The starting design is a helical minibinder of 64 residues, modelled against methylated-DNA--[protein]-cysteine S-methyltransferase, a DNA repair protein, from Betaproteobacteria.

Target sequence: MSERANKGAGPAGYAAKFRAPFAVLGIRTDRGAVTGVDYLPLSKRAAAPGDAVAERACRQVERYLDDGEFRFDLPLAPAGSAFQRRVWDRIAEIPAGESRTYGELARRLHTAAIAVGGACGANPIALVIPCHRVVGTHGSLGGFMGVTEGDPIAIKRWLLAHEGYRFGR

Starting binder sequence: MITIRELYKEQPELSQFEVLGYLEEAVEKSPEIAKEIIEFIKEHMGPYFSKNMLRGYLKRALEQ

The binder sits mainly on the target helix that carries W158, A161 and H162, and on the loops nearby. Its second helix contributes Q16, F17, L20 and E24, its third Y48, the following loop S50, and its fourth N52, M53, Y57, R60 and E63. All structures and binding outcomes here are predictions, with no affinity measurements behind them.

## Variant 1: F17V

Q: Binder F17 nestles among target F22, A154, I155 and W158. What does F17V do to the starting design?

A: It brings a large predicted loss, and the binder can no longer be placed reliably. Valine is hydrophobic too, but probably too short to fill the space that the ring occupies.

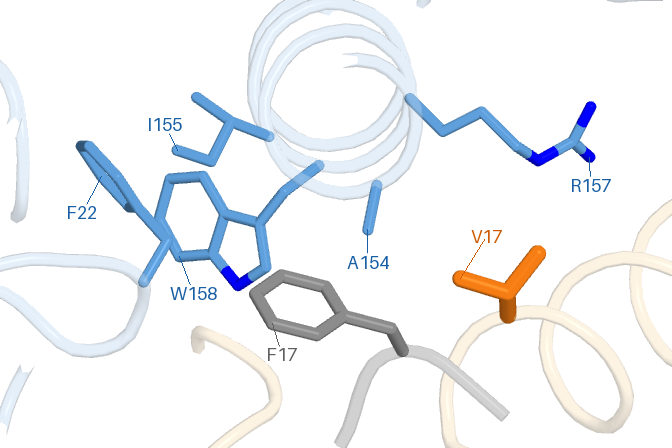
F17V near target F22, A154, I155 and W158, with the old side chain gray, the new one orange and target residues blue. Dashes in these pictures mark polar contacts in a single prediction; the description keeps to bonds found in a majority of the models.

## Variant 2: N52D

Q: Binder N52 rests against target H162 and hydrogen bonds to its backbone. How does N52D fare?

A: It ranks far lower than the starting design, with no dependable bound arrangement. Aspartate keeps the shape but lacks the amide's hydrogen bond donor, and its negative charge may be unwelcome near target D66 and D67.

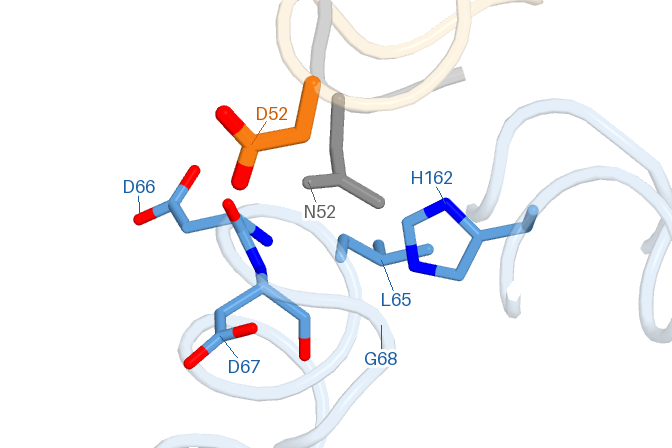
N52D, laid onto the earlier design's pose, near target D66, D67 and H162.

## Variant 3: R60E

Q: Binder R60 lies against target R166, bringing two positive charges together. What follows from R60E?

A: The calculation strongly disfavors it and finds no convincing way to seat the binder. Charge alone would suggest the opposite result, so the contact made by arginine's long side chain may outweigh the repulsion.

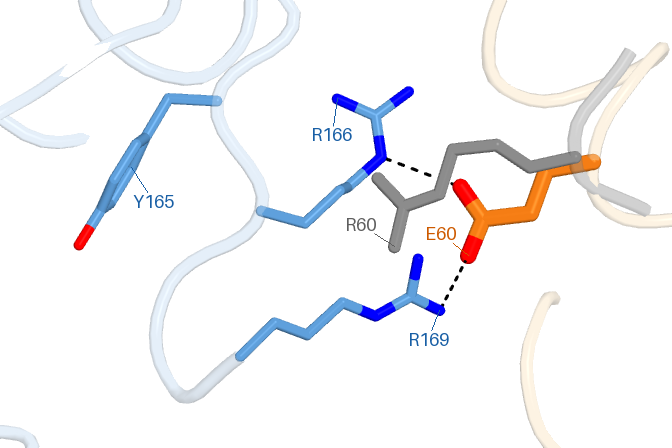
R60E beside target Y165, R166 and R169.

## Variant 4: E24Y

Q: Binder E24, on the second helix, leans on target F167. What is the effect of E24Y?

A: It is predicted to impair binding severely, and the binder's placement becomes uncertain. Two aromatic rings can pair well, but tyrosine may be too bulky here, or the glutamate's charge may matter.

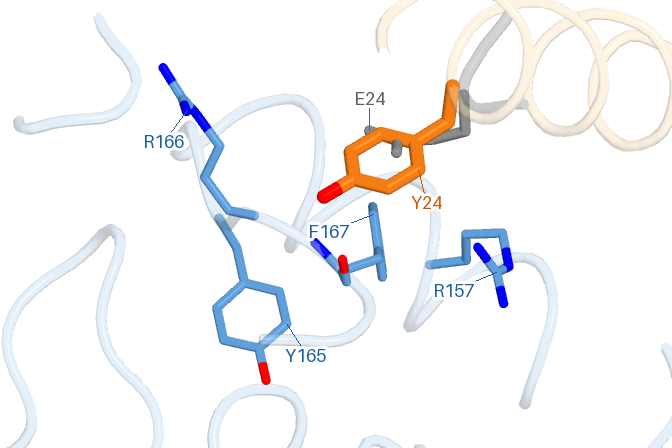
E24Y, overlaid on the earlier design's pose, with target R157, R166 and F167.

## Variant 5: R60W

Q: What happens when R60W puts a large aromatic group in place of the binder arginine that touches target R166?

A: The predicted loss is large, and no trustworthy complex emerges. Tryptophan can stack against arginine, but its rigid ring apparently cannot stand in for the flexible, charged side chain.

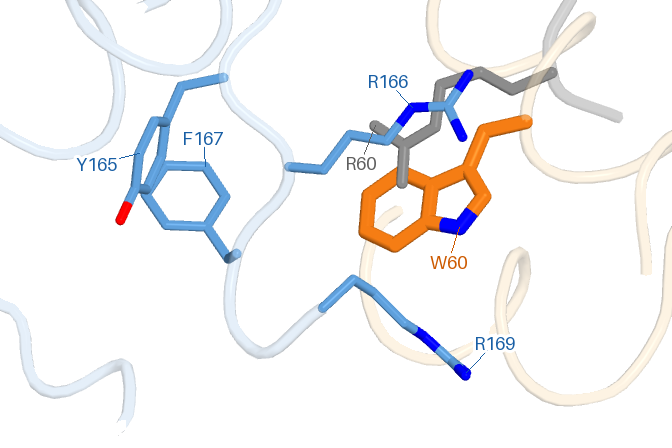
R60W with target Y165, R166, F167 and R169.

## Variant 6: S50E

Q: Binder S50, in a loop, touches target W158 and hydrogen bonds to H162. Where does S50E rank?

A: Far lower, with no reliable binding position, so the starting design remains the running best. Glutamate is probably too long to reproduce serine's hydrogen bond, and it adds negative charge near target D66 and D67.

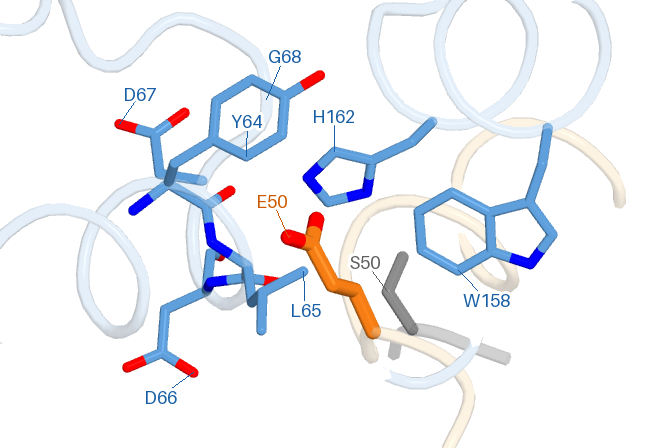
S50E, laid onto the earlier design's pose, near target D66, D67, W158 and H162.

## Variant 7: G56N

Q: Binder G56, in the fourth helix, has no lasting contact with the target. What comes of G56N?

A: A predicted gain, and G56N is carried forward in the running best. The asparagine only grazes target A161, H162 and G164, which explains little. Replacing a flexible glycine may also steady the helix.

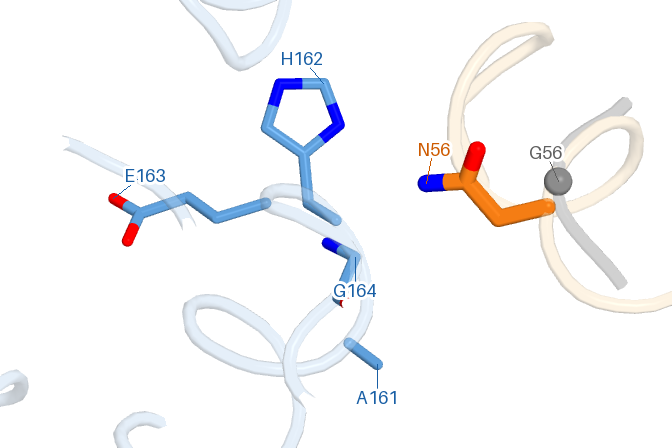
G56N facing target A161, H162, E163 and G164.

## Variant 8: R60E

Q: With N56 in place, binder R60 still lies against target R166. How does R60E fare in this setting?

A: It ranks far below the running best. E60 forms a salt bridge with target R166, and binder Y57 now reaches that residue too. However, binder E24 loses target F167 and binder Y48 loses target L42. The new charge pair seems to come at the expense of the fit elsewhere.

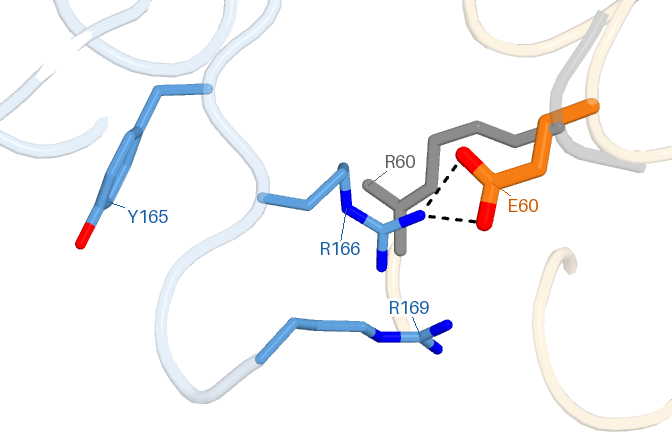
R60E near target Y165, R166 and R169.

## Variant 9: Y57E

Q: Binder Y57 covers target A161. What does the calculation make of Y57E?

A: It is heavily disfavored. Glutamate hardly reaches A161, and binder Y48 parts from target L42. The small, nonpolar alanine is probably better covered by a broad ring than by a charged group that prefers water.

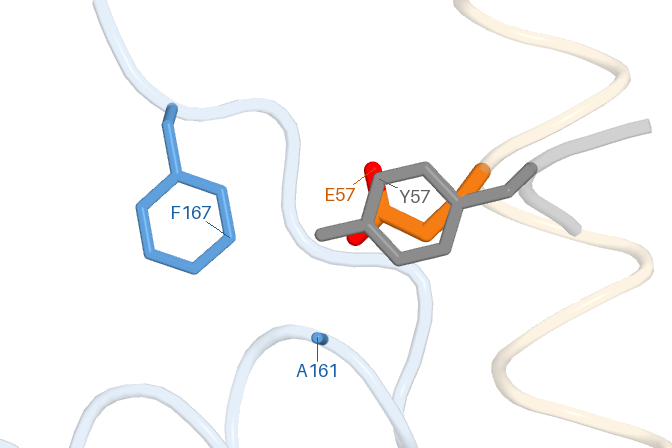
Y57E beside target A161 and F167.

## Variant 10: Y57F

Q: Y57F removes only the hydroxyl from the binder ring that rests on target A161. What is the result?

A: A predicted loss, though milder than with glutamate. The ring still meets A161, but binder L20 loses target R157 and binder Y48 loses target L42. The ring appears to do part of the job, while the hydroxyl may help in a way these contacts do not reveal.

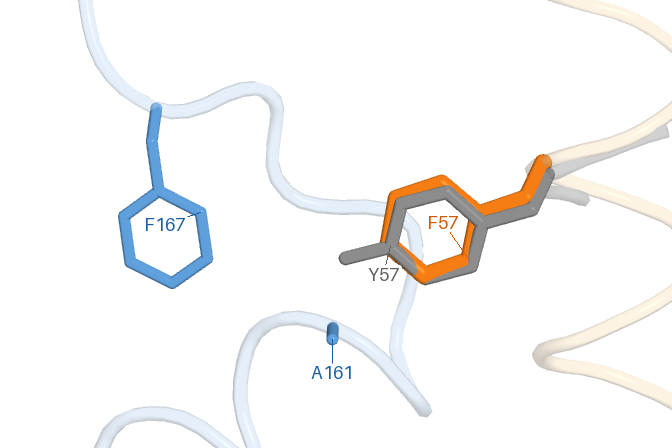
Y57F beside target A161 and F167.

## Variant 11: N52P

Q: Binder N52 contacts target H162 and hydrogen bonds to its backbone. How does N52P compare with the running best?

A: It is predicted to improve binding, and the running best becomes G56N + N52P. Proline gives up the hydrogen bond but fits against both target D66 and H162. Proline is often comfortable at the beginning of a helix, and here its compact, uncharged ring may stiffen the start of the fourth.

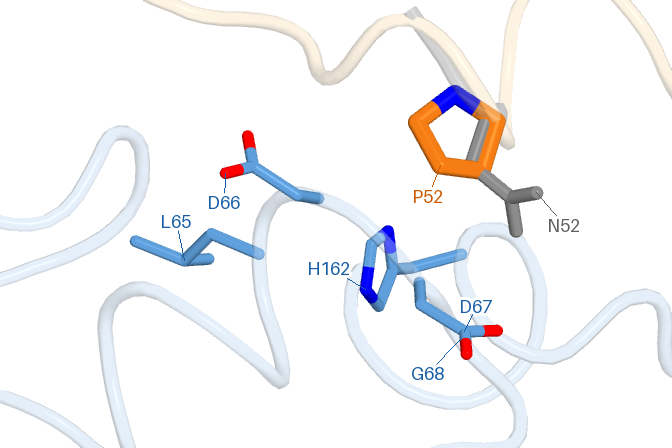
N52P near target D66, D67, G68 and H162.

## Variant 12: E24M

Q: Binder E24 lies alongside target F167. What does E24M change?

A: The variant ranks far lower. Methionine keeps the F167 contact, while binder Y48 loses target L42. Since tyrosine also fares badly here, the acidic group may be what counts, perhaps through a longer-range attraction to target arginines such as R157.

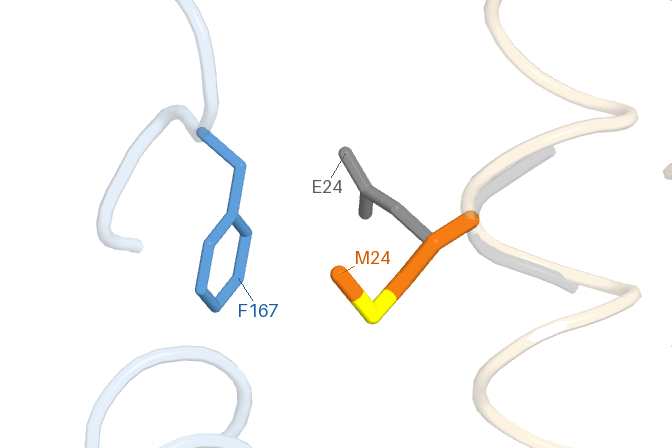
E24M next to target F167.

## Variant 13: R60E

Q: Binder R60 remains against target R166 in the design carrying P52 and N56. What does R60E do here?

A: Once more there is a large predicted loss. E60 touches target R166 and forms a salt bridge with it, but binder E63 loses its own bridge to that residue. Binder E24 also leaves target F167 and pairs with target R157. The substitution seems to trade existing interactions for a less suitable set.

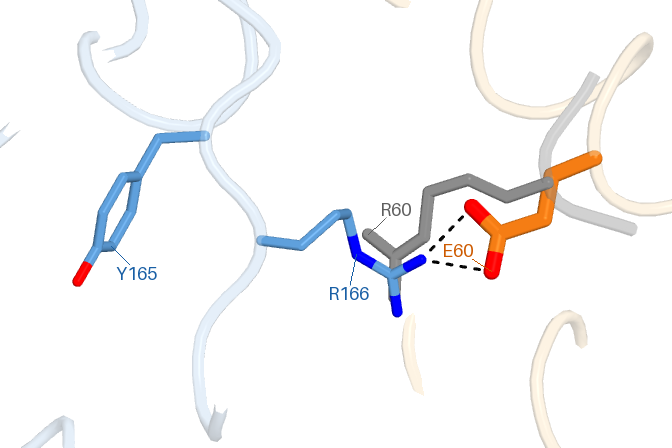
R60E with target Y165 and R166.

## Variant 14: K9E

Q: Binder K9, in the first helix, makes no persistent contact with the target. How does the charge reversal K9E rank?

A: About level with the running best, and it is not kept. E9 does not engage the target either, which probably explains the indifference.

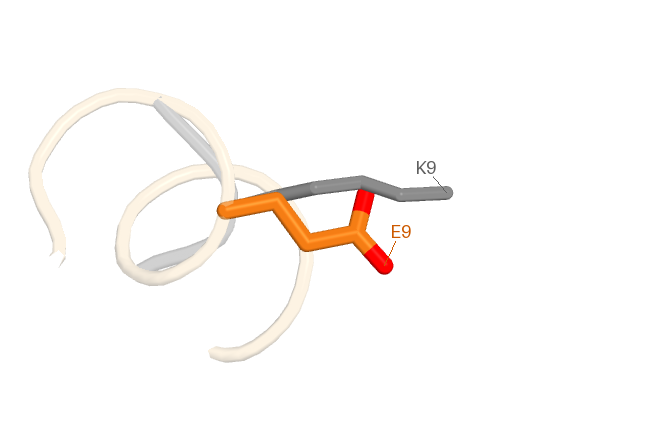
K9E, with no target residue close enough to be drawn.

## Variant 15: Q64N

Q: Q64 ends the binder chain and has no stable partner on the target. What is the effect of Q64N?

A: The ranking is essentially unchanged, and Q64 stays. The shorter amide also finds no lasting contact, as might be expected at a loose chain end.

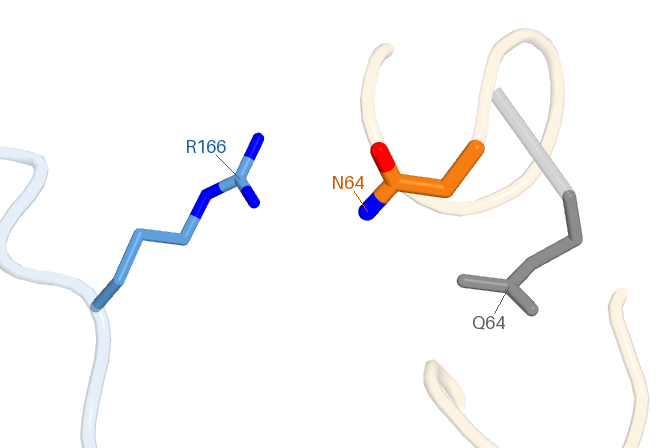
Q64N with target R166.

## Variant 16: P52R

Q: Binder P52 fits against target D66 and H162. What follows from P52R?

A: It is predicted to impair binding greatly. Arginine reaches target D67 and forms a salt bridge, but the contacts with D66 and H162 are gone. Together with the aspartate result, this suggests that a compact, neutral fit suits the site better than a charge of either sign.

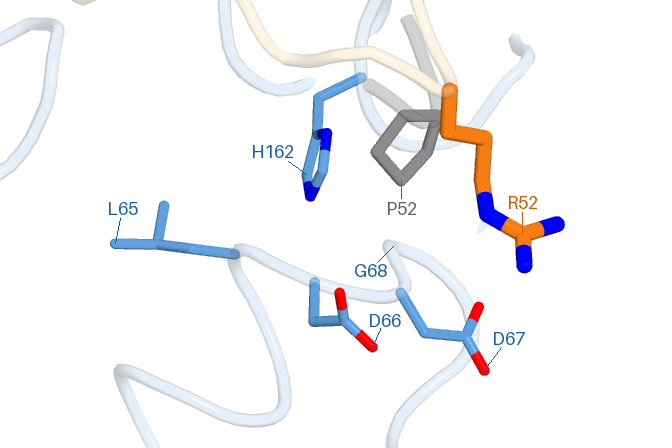
P52R near target D66, D67 and H162.

## Variant 17: S30D

Q: Binder S30 sits in a loop and does not regularly touch the target. How does S30D fare?

A: There is no clear predicted gain or loss, so the running best stands. The aspartate also stays off the interface, where its charge is presumably accommodated by water.

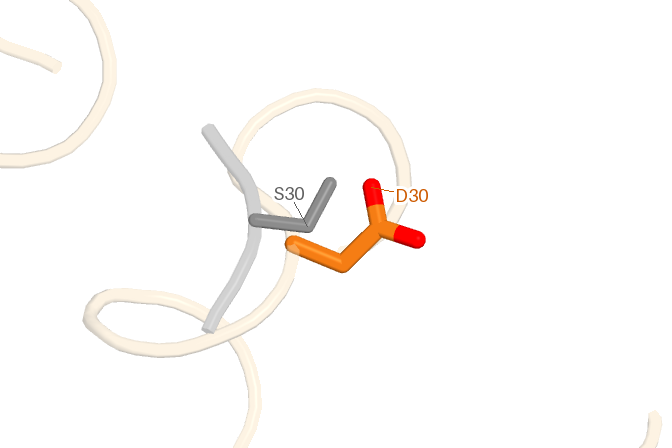
S30D, with no target residue near enough to appear.

## Variant 18: P52S

Q: What happens when P52S replaces the binder proline that rests on target D66 and H162?

A: It ranks lower, though the drop is smaller than with arginine, and proline is retained. Serine only brushes target G68 and H162. Being small and neutral is apparently not enough to match proline's contact surface and rigidity.

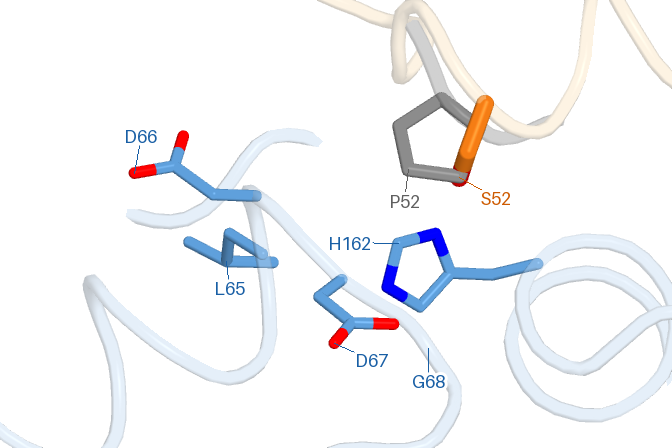
P52S near target D66, G68 and H162.

## The resulting design

The best design overall is G56N + N52P. It ranks far higher than the start, and its interface is predicted with confidence.

Final binder sequence: MITIRELYKEQPELSQFEVLGYLEEAVEKSPEIAKEIIEFIKEHMGPYFSKPMLRNYLKRALEQ

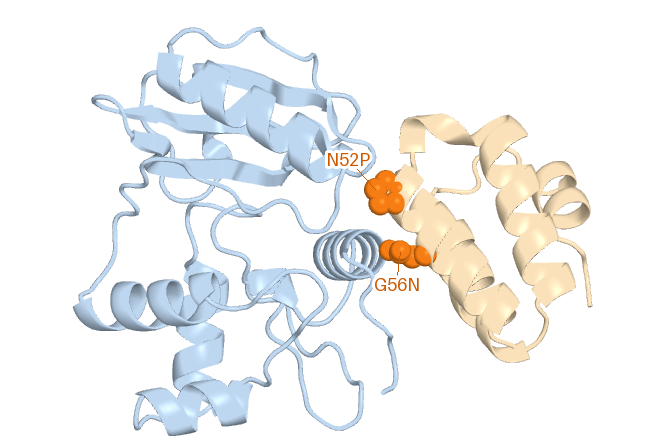
The whole final complex, with the target pale blue, the binder pale orange and the side chains that differ from the start as orange spheres.

## What this target wants from a binder

The predictions favor a nonpolar surface over the target helix, supplied by binder F17, L20, M53 and Y57 around target W158 and A161. Position 17 prefers the large ring to valine, and position 57 prefers tyrosine to phenylalanine and especially to glutamate. Binder Q16 and Y48 add hydrogen bonds to target P21 and W158, respectively, although they, like L20 and M53, are not tested by substitution.

Near target H162, the calculation favors compact, uncharged binder residues: a hydrogen-bonding serine at 50, proline at 52, and asparagine over glycine at 56. Along the target loop bearing R166 and F167, it favors keeping glutamate at binder position 24 and arginine at 60, with binder E63 supplying the salt bridge to R166.

The changes to avoid, by these predictions, are shrinking the ring at 17, adding charge at 50, 52 or 57, making 24 hydrophobic, and replacing R60 with glutamate or tryptophan. A new salt bridge is a poor guide on its own, since those formed at 52 and 60 accompany lost contacts and large predicted losses. The substitutions tried away from the interface, at 9, 30 and 64, make little computed difference.